# Designing a minibinder against a Paludibacter acetyltransferase

How can a small helical protein cover exposed hydrocarbon while also accommodating the charges beside it? This site on a GCN5-related N-acetyltransferase from Paludibacter poses that problem, mixing leucine, proline and aromatic side chains with arginines and glutamates. All structures and effects on binding described here are computed, and none is measured.

Target sequence: MLSFHRINNVSDLLFSNLFNLYALAFPTAERRTWAGLEYELNYEKRFFAQAILRDEKFVGLLNYWTFDRFFYIEHFAVSPTMRDQHIGTEALKMFKEQTKLPVVFEVEMPVDTTAIRRIQFYERLGFSVISHNYAQPPYEGDDFLIPMQLMCNDKHFAETHFGLIKETLYDKVYHYKEDRPLTPKEELESS

Starting binder, 64 residues: MREERLRKLKEILLEFLEEEERDETPIKEAMIAFEKAGENFADAVQEVLTEEEFEKFSRKMFPY

The two are predicted to dock like this:
């Protein structure tokens, strides 16, 4: 039976298991450092790190944020040595049952077979790719944006409220201020 | 020893990256071997792979 175990600080006995999987599963540019994750655990009231357990054994991680209008899954991975055909599916179904709001997450661009299969996995679980262009802000301030797609299990909400979702993630998750050139109309109006 | 484990790990990882199929068995066996030795597997993978190779590994190995 699957369960979630919330990790409140780095002294939790399961934190090292979570971080070892985290550091293996996600490229450095697409994740937090140990210190960064410790900060989020100590000070970000909207952030939740959780171990996925099967019969009390660590099998994965699902770290997420709670916002007023949606949930955001920041990182989700299942341990290769504990990988059951259904753990990922069961964990996402269980998470969706807990939440009463749309669930949003980033997925890499479908540039190869692996990325396409990942999107198809989520599509089978009721998530849709959102049509708006998106890029993941850097966890480090001087890095580039990484092109990504958003997926959501409520396509209408996410298409209609894409600006709200992007602004929330950029502001609350990444602490990133987007610089853009003014349009010709905006330039005229600002003078 | 550790050097030999790292050398074997690199061979396993590069072969995994070149394969179209996802035969995870050698990777899982390597994870177990590093754990039995009391060594961090994620650190070892990053030690033997370039940053680009590690990004490809992570994406291929983790389907979520």
């Amino acid at each position: 039976m699957l369960s979630f175990h919330r990790i409140n600080n780095v002294s939790d006995l399961l934190f090292s298991n979570l971080f070892n999987l985290y550091a293996l599963a996600f490229p450095t540019a697409e994740r937090r450092t140990w210190a960064g994750l410790e900060y989020e655990l100590n000070y970000e009231k909207r952030f939740f790190a959780q171990a996925i357990l099967r019969d009390e054994k660590f099998v994965g991680l699902l770290n997420y944020w709670t916002f007023d209008r949606f949930f955001y899954i920041e990182h989700f991975a299942v341990s290769p040595t504990m990988r059951d055909q259904h753990i990922g599916t069961e964990a996402l179904k269980m998470f969706k049952e807990q939440t009463k709001l749309p669930v949003v997450f980033e997925v890499e661009m479908p540039v190869d077979t692996t990325a396409i299969r990942r999107i198809q996995f989520y599509e089978r679980l009721g998530f849709s790719v959102i049509s708006h262009n998106y890029a993941q802000p850097p966890y480090e301030g001087d890095d580039f944006l990484i092109p990504m797609q958003l997926m959501c299990n409520d396509k209408h909400f996410a298409e209609t409220h894409f600006g709200l979702i992007k602004e929330t993630l950029y502001d609350k998750v990444y602490h990133y201020k987007e610089d853009r050139p003014l349009t010709p109309k905006e330039e005229l109006e600002s003078s | 020893m550790r050097e030999e484990r790292l050398r074997k790990l690199k061979e396993i990882l590069l072969e995994f990256l070149e394969e179209e199929e996802r035969d995870e068995t050698p990777i899982k066996e390597a994870m177990i071997a590093f754990e039995k030795a009391g060594e961090n597997f994620a650190d070892a993978v990053q030690e033997v792979l370039t940053e680009e190779e590690f990004e490809k590994f992570s994406r291929k190995m983790f389907p979520y």

Each candidate mutates the template, meaning the best design so far, and is compared with it. Target residues are always marked as such, and all others belong to the binder.

## 1. P63L

P63, in the C-terminal tail, hydrogen-bonds through its backbone to target R118. What does P63L do?

Predicted binding is about the same, and the template stays. Leucine keeps the bond, which suggests that it does not require proline. Elsewhere, Y64 loses its own bond to that arginine and A42 slips off target A23.

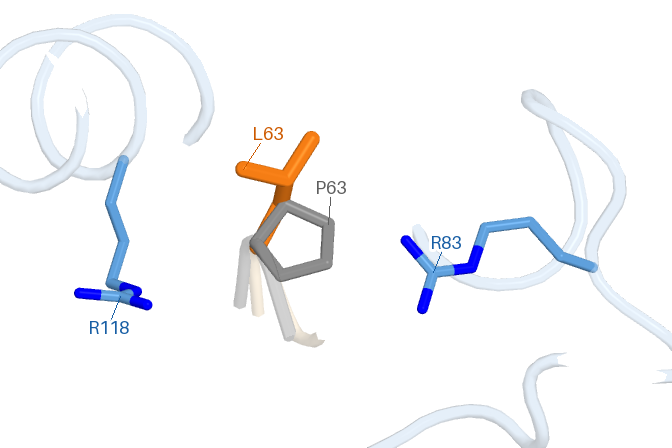
P63L near target R83 and R118, with the old side chain gray, the new one orange and target residues blue. Here and below, any dashes link polar atoms that lie close in one sampled model; the text counts only contacts that most of the models share.

## 2. E24D+F54H+S58T

Loop residue E24 forms a salt bridge with target R83. In helix 4, F54 rests on target L24 and P27, while S58 touches that proline and hydrogen-bonds to the leucine's backbone. How does E24D+F54H+S58T fare?

This candidate is predicted to bind more tightly and becomes the template. D24 keeps the salt bridge, H54 only grazes the target, and T58 trades the hydrogen bond for packing across target A25, F26 and P27. Threonine's extra methyl may suit that surface, but no mutation can be credited separately. E55 now lies close to target E30.

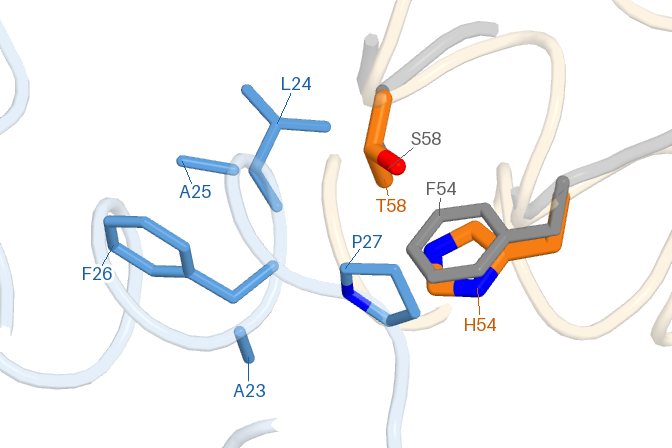
S58T and F54H beside target A23, L24, A25, F26 and P27.

## 3. D43E

D43, in helix 3, has no lasting contact with the target. Does D43E matter?

The prediction hardly moves, so D43 stays. Glutamate carries the same charge and finds no steady partner either, which probably explains the tie.

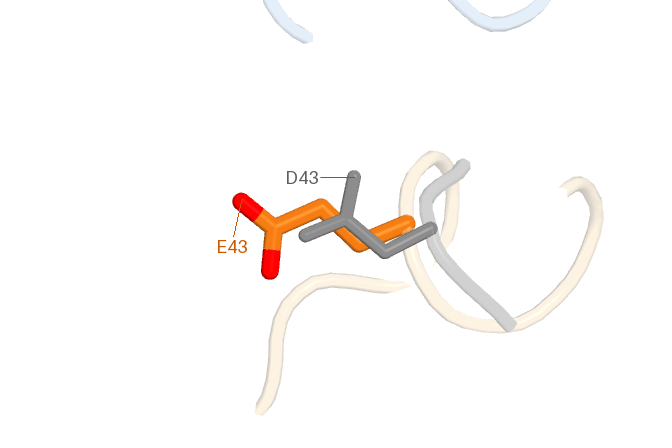
D43E, with no target residue near enough to draw.

## 4. F62R

F62, in the tail, nestles against target L21, L24, A25 and P80. What follows from F62R?

The mutation is expected to hurt and is dropped. Arginine gains a salt bridge to target E108 and a hydrogen bond to the backbone of target A25, but leaves both leucines and the proline. It also approaches positively charged target R118, which loses its bond to P63. The polar gains apparently cannot repay the lost hydrophobic packing.

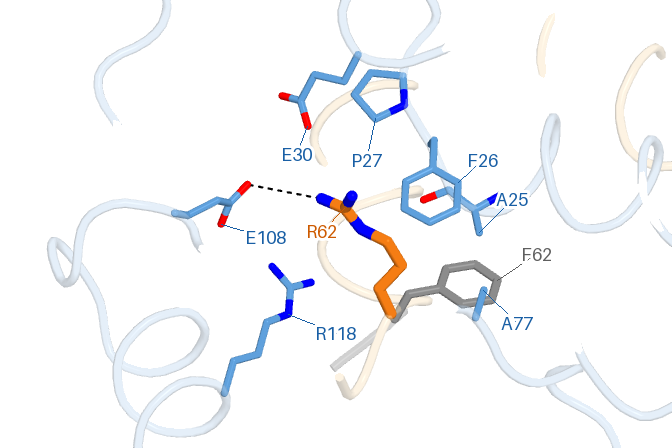
F62R among target A25, F26, E108 and R118.

## 5. A42M+T58I+Y64I

A42 in helix 3 touches target A23 and L24, and T58 lies across target A25, F26 and P27. The terminal Y64 fits against target F76, V78, G88 and F121. What does A42M+T58I+Y64I bring?

The result is a far poorer predicted binder and is discarded. No reliable bound arrangement emerges, so its contacts cannot be read. Crowding at 42 or 58 and the missing ring at 64 are all possible causes.

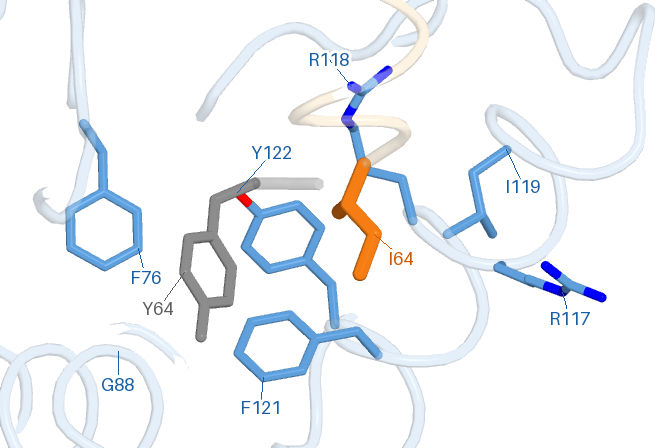
Y64I laid onto the earlier design's pose, near target F76, G88, R118 and F121.

## 6. M61Q

M61, in helix 4, leans on target P80 and hydrogen-bonds through its backbone to target R83. How does M61Q compare?

It scores below the template, so methionine stays. Glutamine keeps both interactions, and the contacts alone do not explain the drop. A polar amide may be a poorer neighbour for the proline ring.

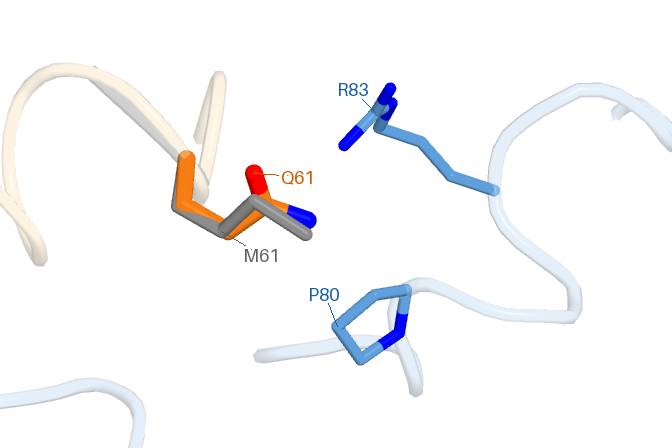
M61Q beside target P80 and R83.

## 7. F62H

The F62 ring sits among target L21, L24, A25 and P80. What happens with F62H?

Binding is predicted to be much weaker, and the mutation is rejected. Histidine leaves that cluster for target F26 and A77 and hydrogen-bonds to the backbone of target F76, while P63 loses its bond to target R118. As with arginine, a polar side chain seems ill suited to replacing the hydrocarbon ring.

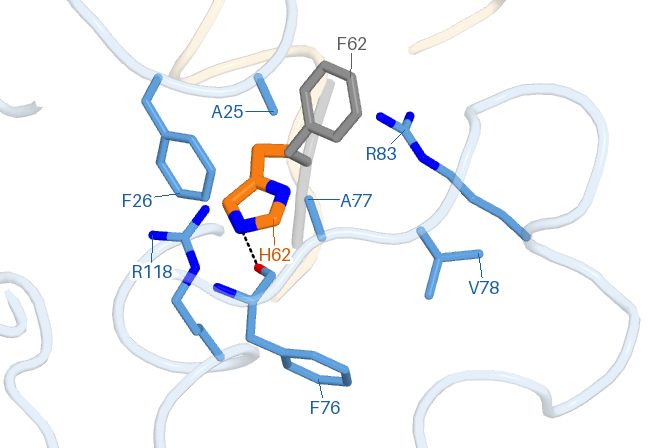
F62H near target F26, F76, A77 and R118.

## 8. E55K

E55, in helix 4, rests on target P27, close to the like charge of target E30. What is the effect of E55K?

The candidate scores above the template and replaces it. Lysine still covers the proline and now forms a salt bridge with target E30. Relief of repulsion is a likely reason, possibly aided by the new attraction.

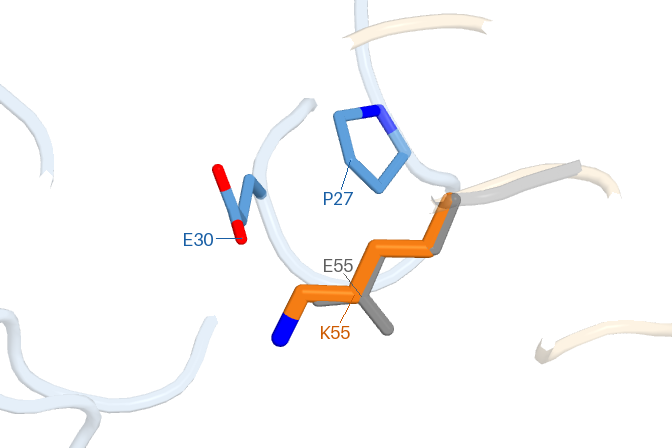
E55K beside target P27 and E30.

## 9. A42G

The methyl group of A42 meets target A23 and L24. How does the binder respond to A42G?

It is predicted to bind far more weakly, so alanine remains. Glycine makes no steady contact. Losing the methyl probably removes a snug fit, and glycine's flexibility may also loosen helix 3.

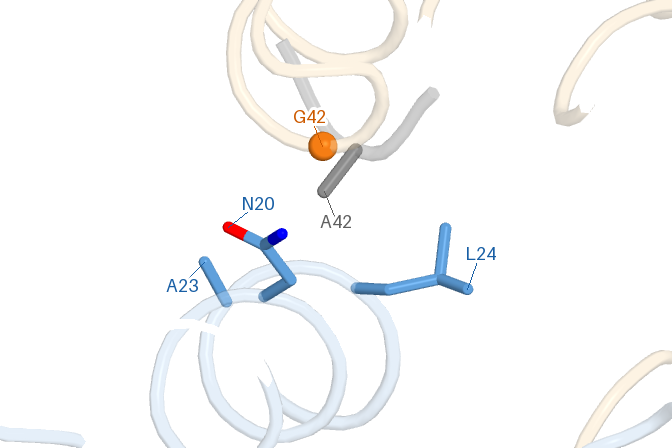
A42G facing target N20, A23 and L24.

## 10. R59Y+M61Q+Y64L

R59, in helix 4, forms salt bridges with target E30 and E108. M61 touches target P80, and Y64 contacts target F76, V78, G88, F121 and Y122. Where does R59Y+M61Q+Y64L lead?

The combination is expected to hurt badly and is set aside. Y59 hydrogen-bonds to target E30 but cannot form salt bridges, L64 retains only target F121, and the backbone bonds from 59 and 61 disappear. M61Q scored lower by itself earlier, but each mutation's share here is unknown.

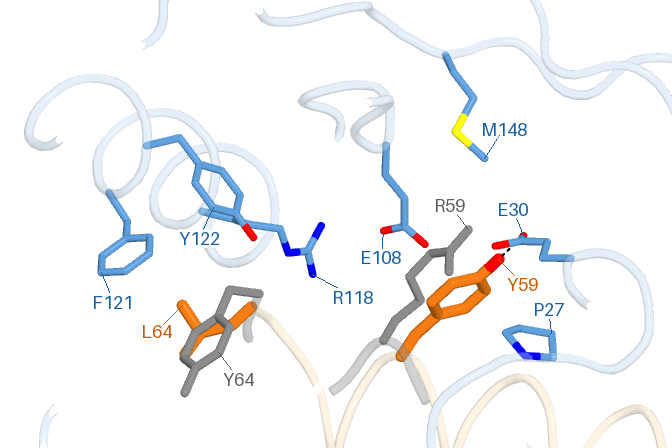
Y64L and R59Y with target P27, E30, E108, R118 and F121.

## 11. Q46H

Q46, in helix 3, only brushes target A23, T28 and R31. What comes of Q46H?

This is a better predicted binder, and it becomes the template. H46 hydrogen-bonds to the backbone of target A23. Elsewhere, E51 gains a hydrogen bond to target T28 and H54 to the backbone of target L24, although M31 leaves that leucine. The more rigid histidine may help settle this edge of the interface.

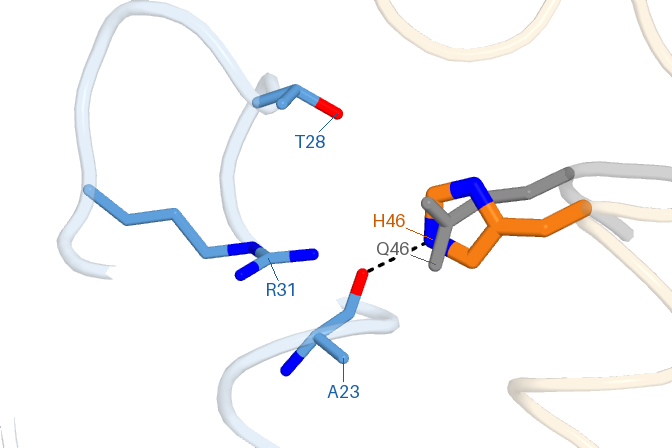
Q46H near target A23, T28 and R31.

## 12. K28T

K28, in helix 2, touches target P80 and lies near the positive charge of target R83. What does K28T change?

The two designs score about level, and lysine stays. Threonine removes the like-charge pairing and contacts target P80 and T81. That repulsion may be mild, or its relief offset by losing the longer side chain.

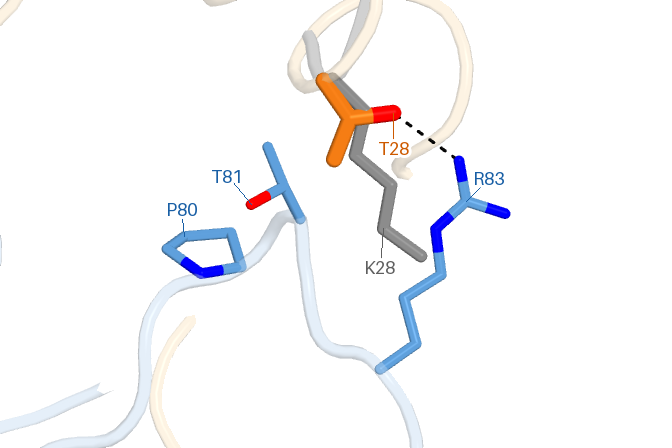
K28T beside target P80, T81 and R83.

## 13. F57Q

F57, in helix 4, presses against target L24. How does F57Q perform?

It scores far below the template and is dropped. The prediction finds no dependable placement for the binder. An amide probably cannot replace the ring's hydrophobic cover of the leucine, and the binder's own core may suffer too.

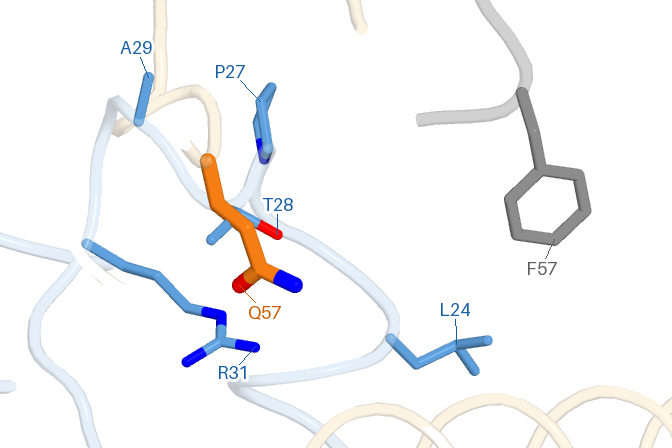
F57Q laid onto the earlier design's pose, near target L24, P27 and T28.

## 14. F62Y

F62 contacts target L21, L24, A25 and P80. What does the added hydroxyl of F62Y do?

The candidate is predicted to bind more weakly, so phenylalanine stays. Tyrosine keeps the same contacts, which therefore do not explain the loss. Its hydroxyl may be buried without a partner, consistent with the results for arginine and histidine.

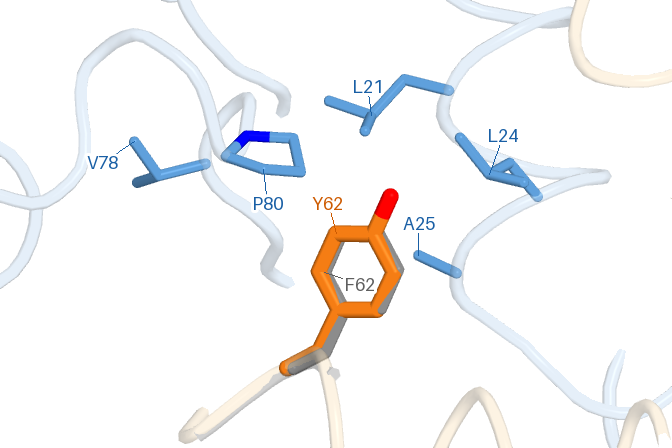
F62Y among target L21, L24, A25, V78 and P80.

## 15. K55H

In the current template, K55 rests on target P27 without a steady salt bridge to target E30. How does K55H measure up?

Predicted binding is essentially unchanged, and lysine is kept. Histidine covers the same proline. This suggests that the earlier gain owed more to removing a negative charge than to adding a positive one.

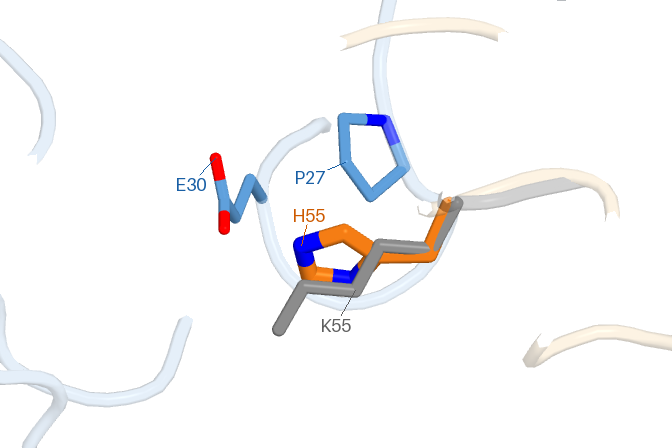
K55H beside target P27 and E30.

## 16. N40Q+H46N+K55L

Loop residue N40 hydrogen-bonds to target N20, H46 bonds to the backbone of target A23, and K55 touches target P27. What results from N40Q+H46N+K55L?

Much weaker binding is predicted, and the template stands. Q40 and L55 keep their partners, but N46 loses its bond and only skims target R31. K28 also leaves target P80, and T58 leaves target F26. The lost bond is a plausible contributor, though these mutations are not tested separately.

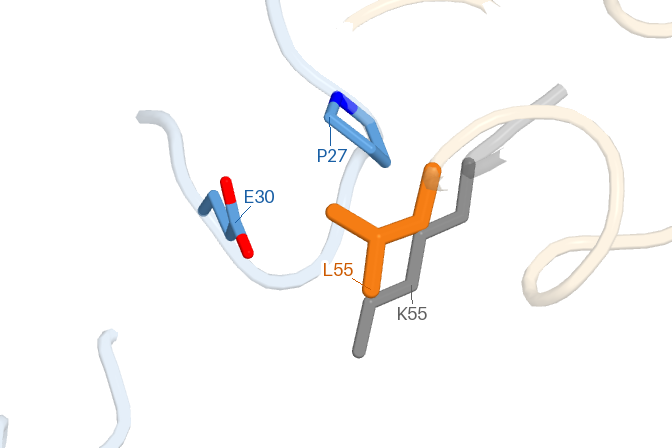
K55L beside target P27 and E30.

## 17. D24G+F41A+E51G

D24 pairs with target R83, F41 in helix 3 lies against target L24, and E51 in helix 4 hydrogen-bonds to target T28. How does D24G+F41A+E51G turn out?

This much poorer predicted binder is not kept. Its position on the target is too uncertain to assign contacts. The mutations remove a charge pair, a hydrophobic ring and a hydrogen-bonding group at once, so the cause cannot be narrowed down.

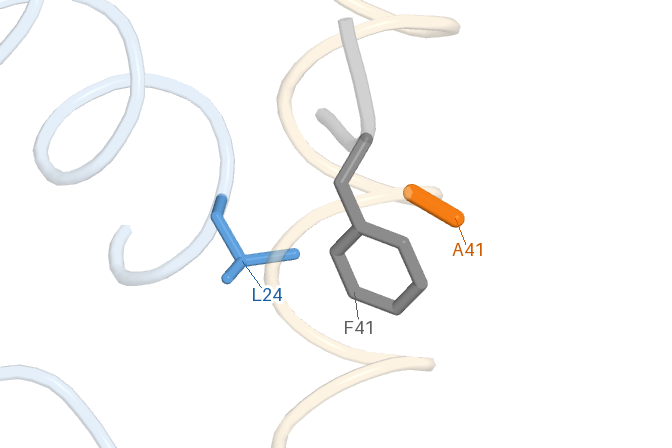
F41A laid onto the earlier design's pose, next to target L24.

## 18. Y64E

Y64 lies against target F76, V78, G88 and F121, with a backbone hydrogen bond to target R118. What is the effect of Y64E?

The mutation is expected to hurt, and tyrosine remains. Glutamate loses the packing and the bond, making only glancing contact with target R118, F121 and Y122. A carboxylate seems a poor match for this largely nonpolar patch, even with an arginine nearby.

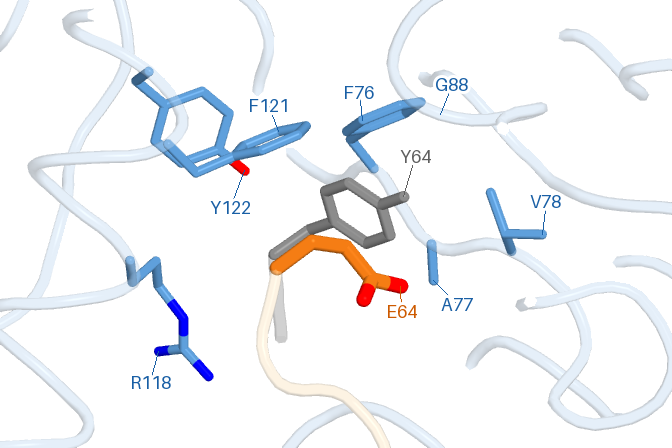
Y64E near target F76, V78, G88, R118, F121 and Y122.

## The resulting design

The best design is candidate 11, carrying E24D+Q46H+F54H+E55K+S58T. It is predicted to bind far more tightly than the starting binder, with a confidently modelled interface.

Final sequence: MREERLRKLKEILLEFLEEEERDDTPIKEAMIAFEKAGENFADAVHEVLTEEEHKKFTRKMFPY

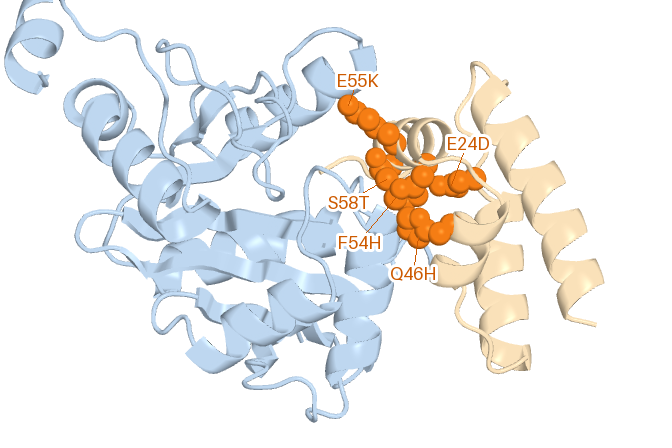
The final complex, with the target pale blue, the binder pale orange and side chains that differ from the start shown as orange spheres.

## What this target wants

The predictions favor hydrophobic cover around target L24 and P80. Single mutations support phenylalanine at 57 and 62, alanine at 42 and methionine at 61, while F41 and V45 add packing that is not tested alone. Tyrosine at 64 suits the patch around target F76 and F121.

Around that core, the predictions favor histidine at 46, bonded to the target backbone, and lysine or histidine at 55. The best design also pairs D24 with target R83 and R59 with target E30 and E108, and lays T58 across target A25 to P27, although their individual value is unresolved. Positions 28, 43 and 63 tolerate the substitutions tried.

The predictions argue against glycine at 42, a negative charge at 55 or 64, and polar replacements at 57, 61 or 62, even when these bring a new hydrogen bond or salt bridge.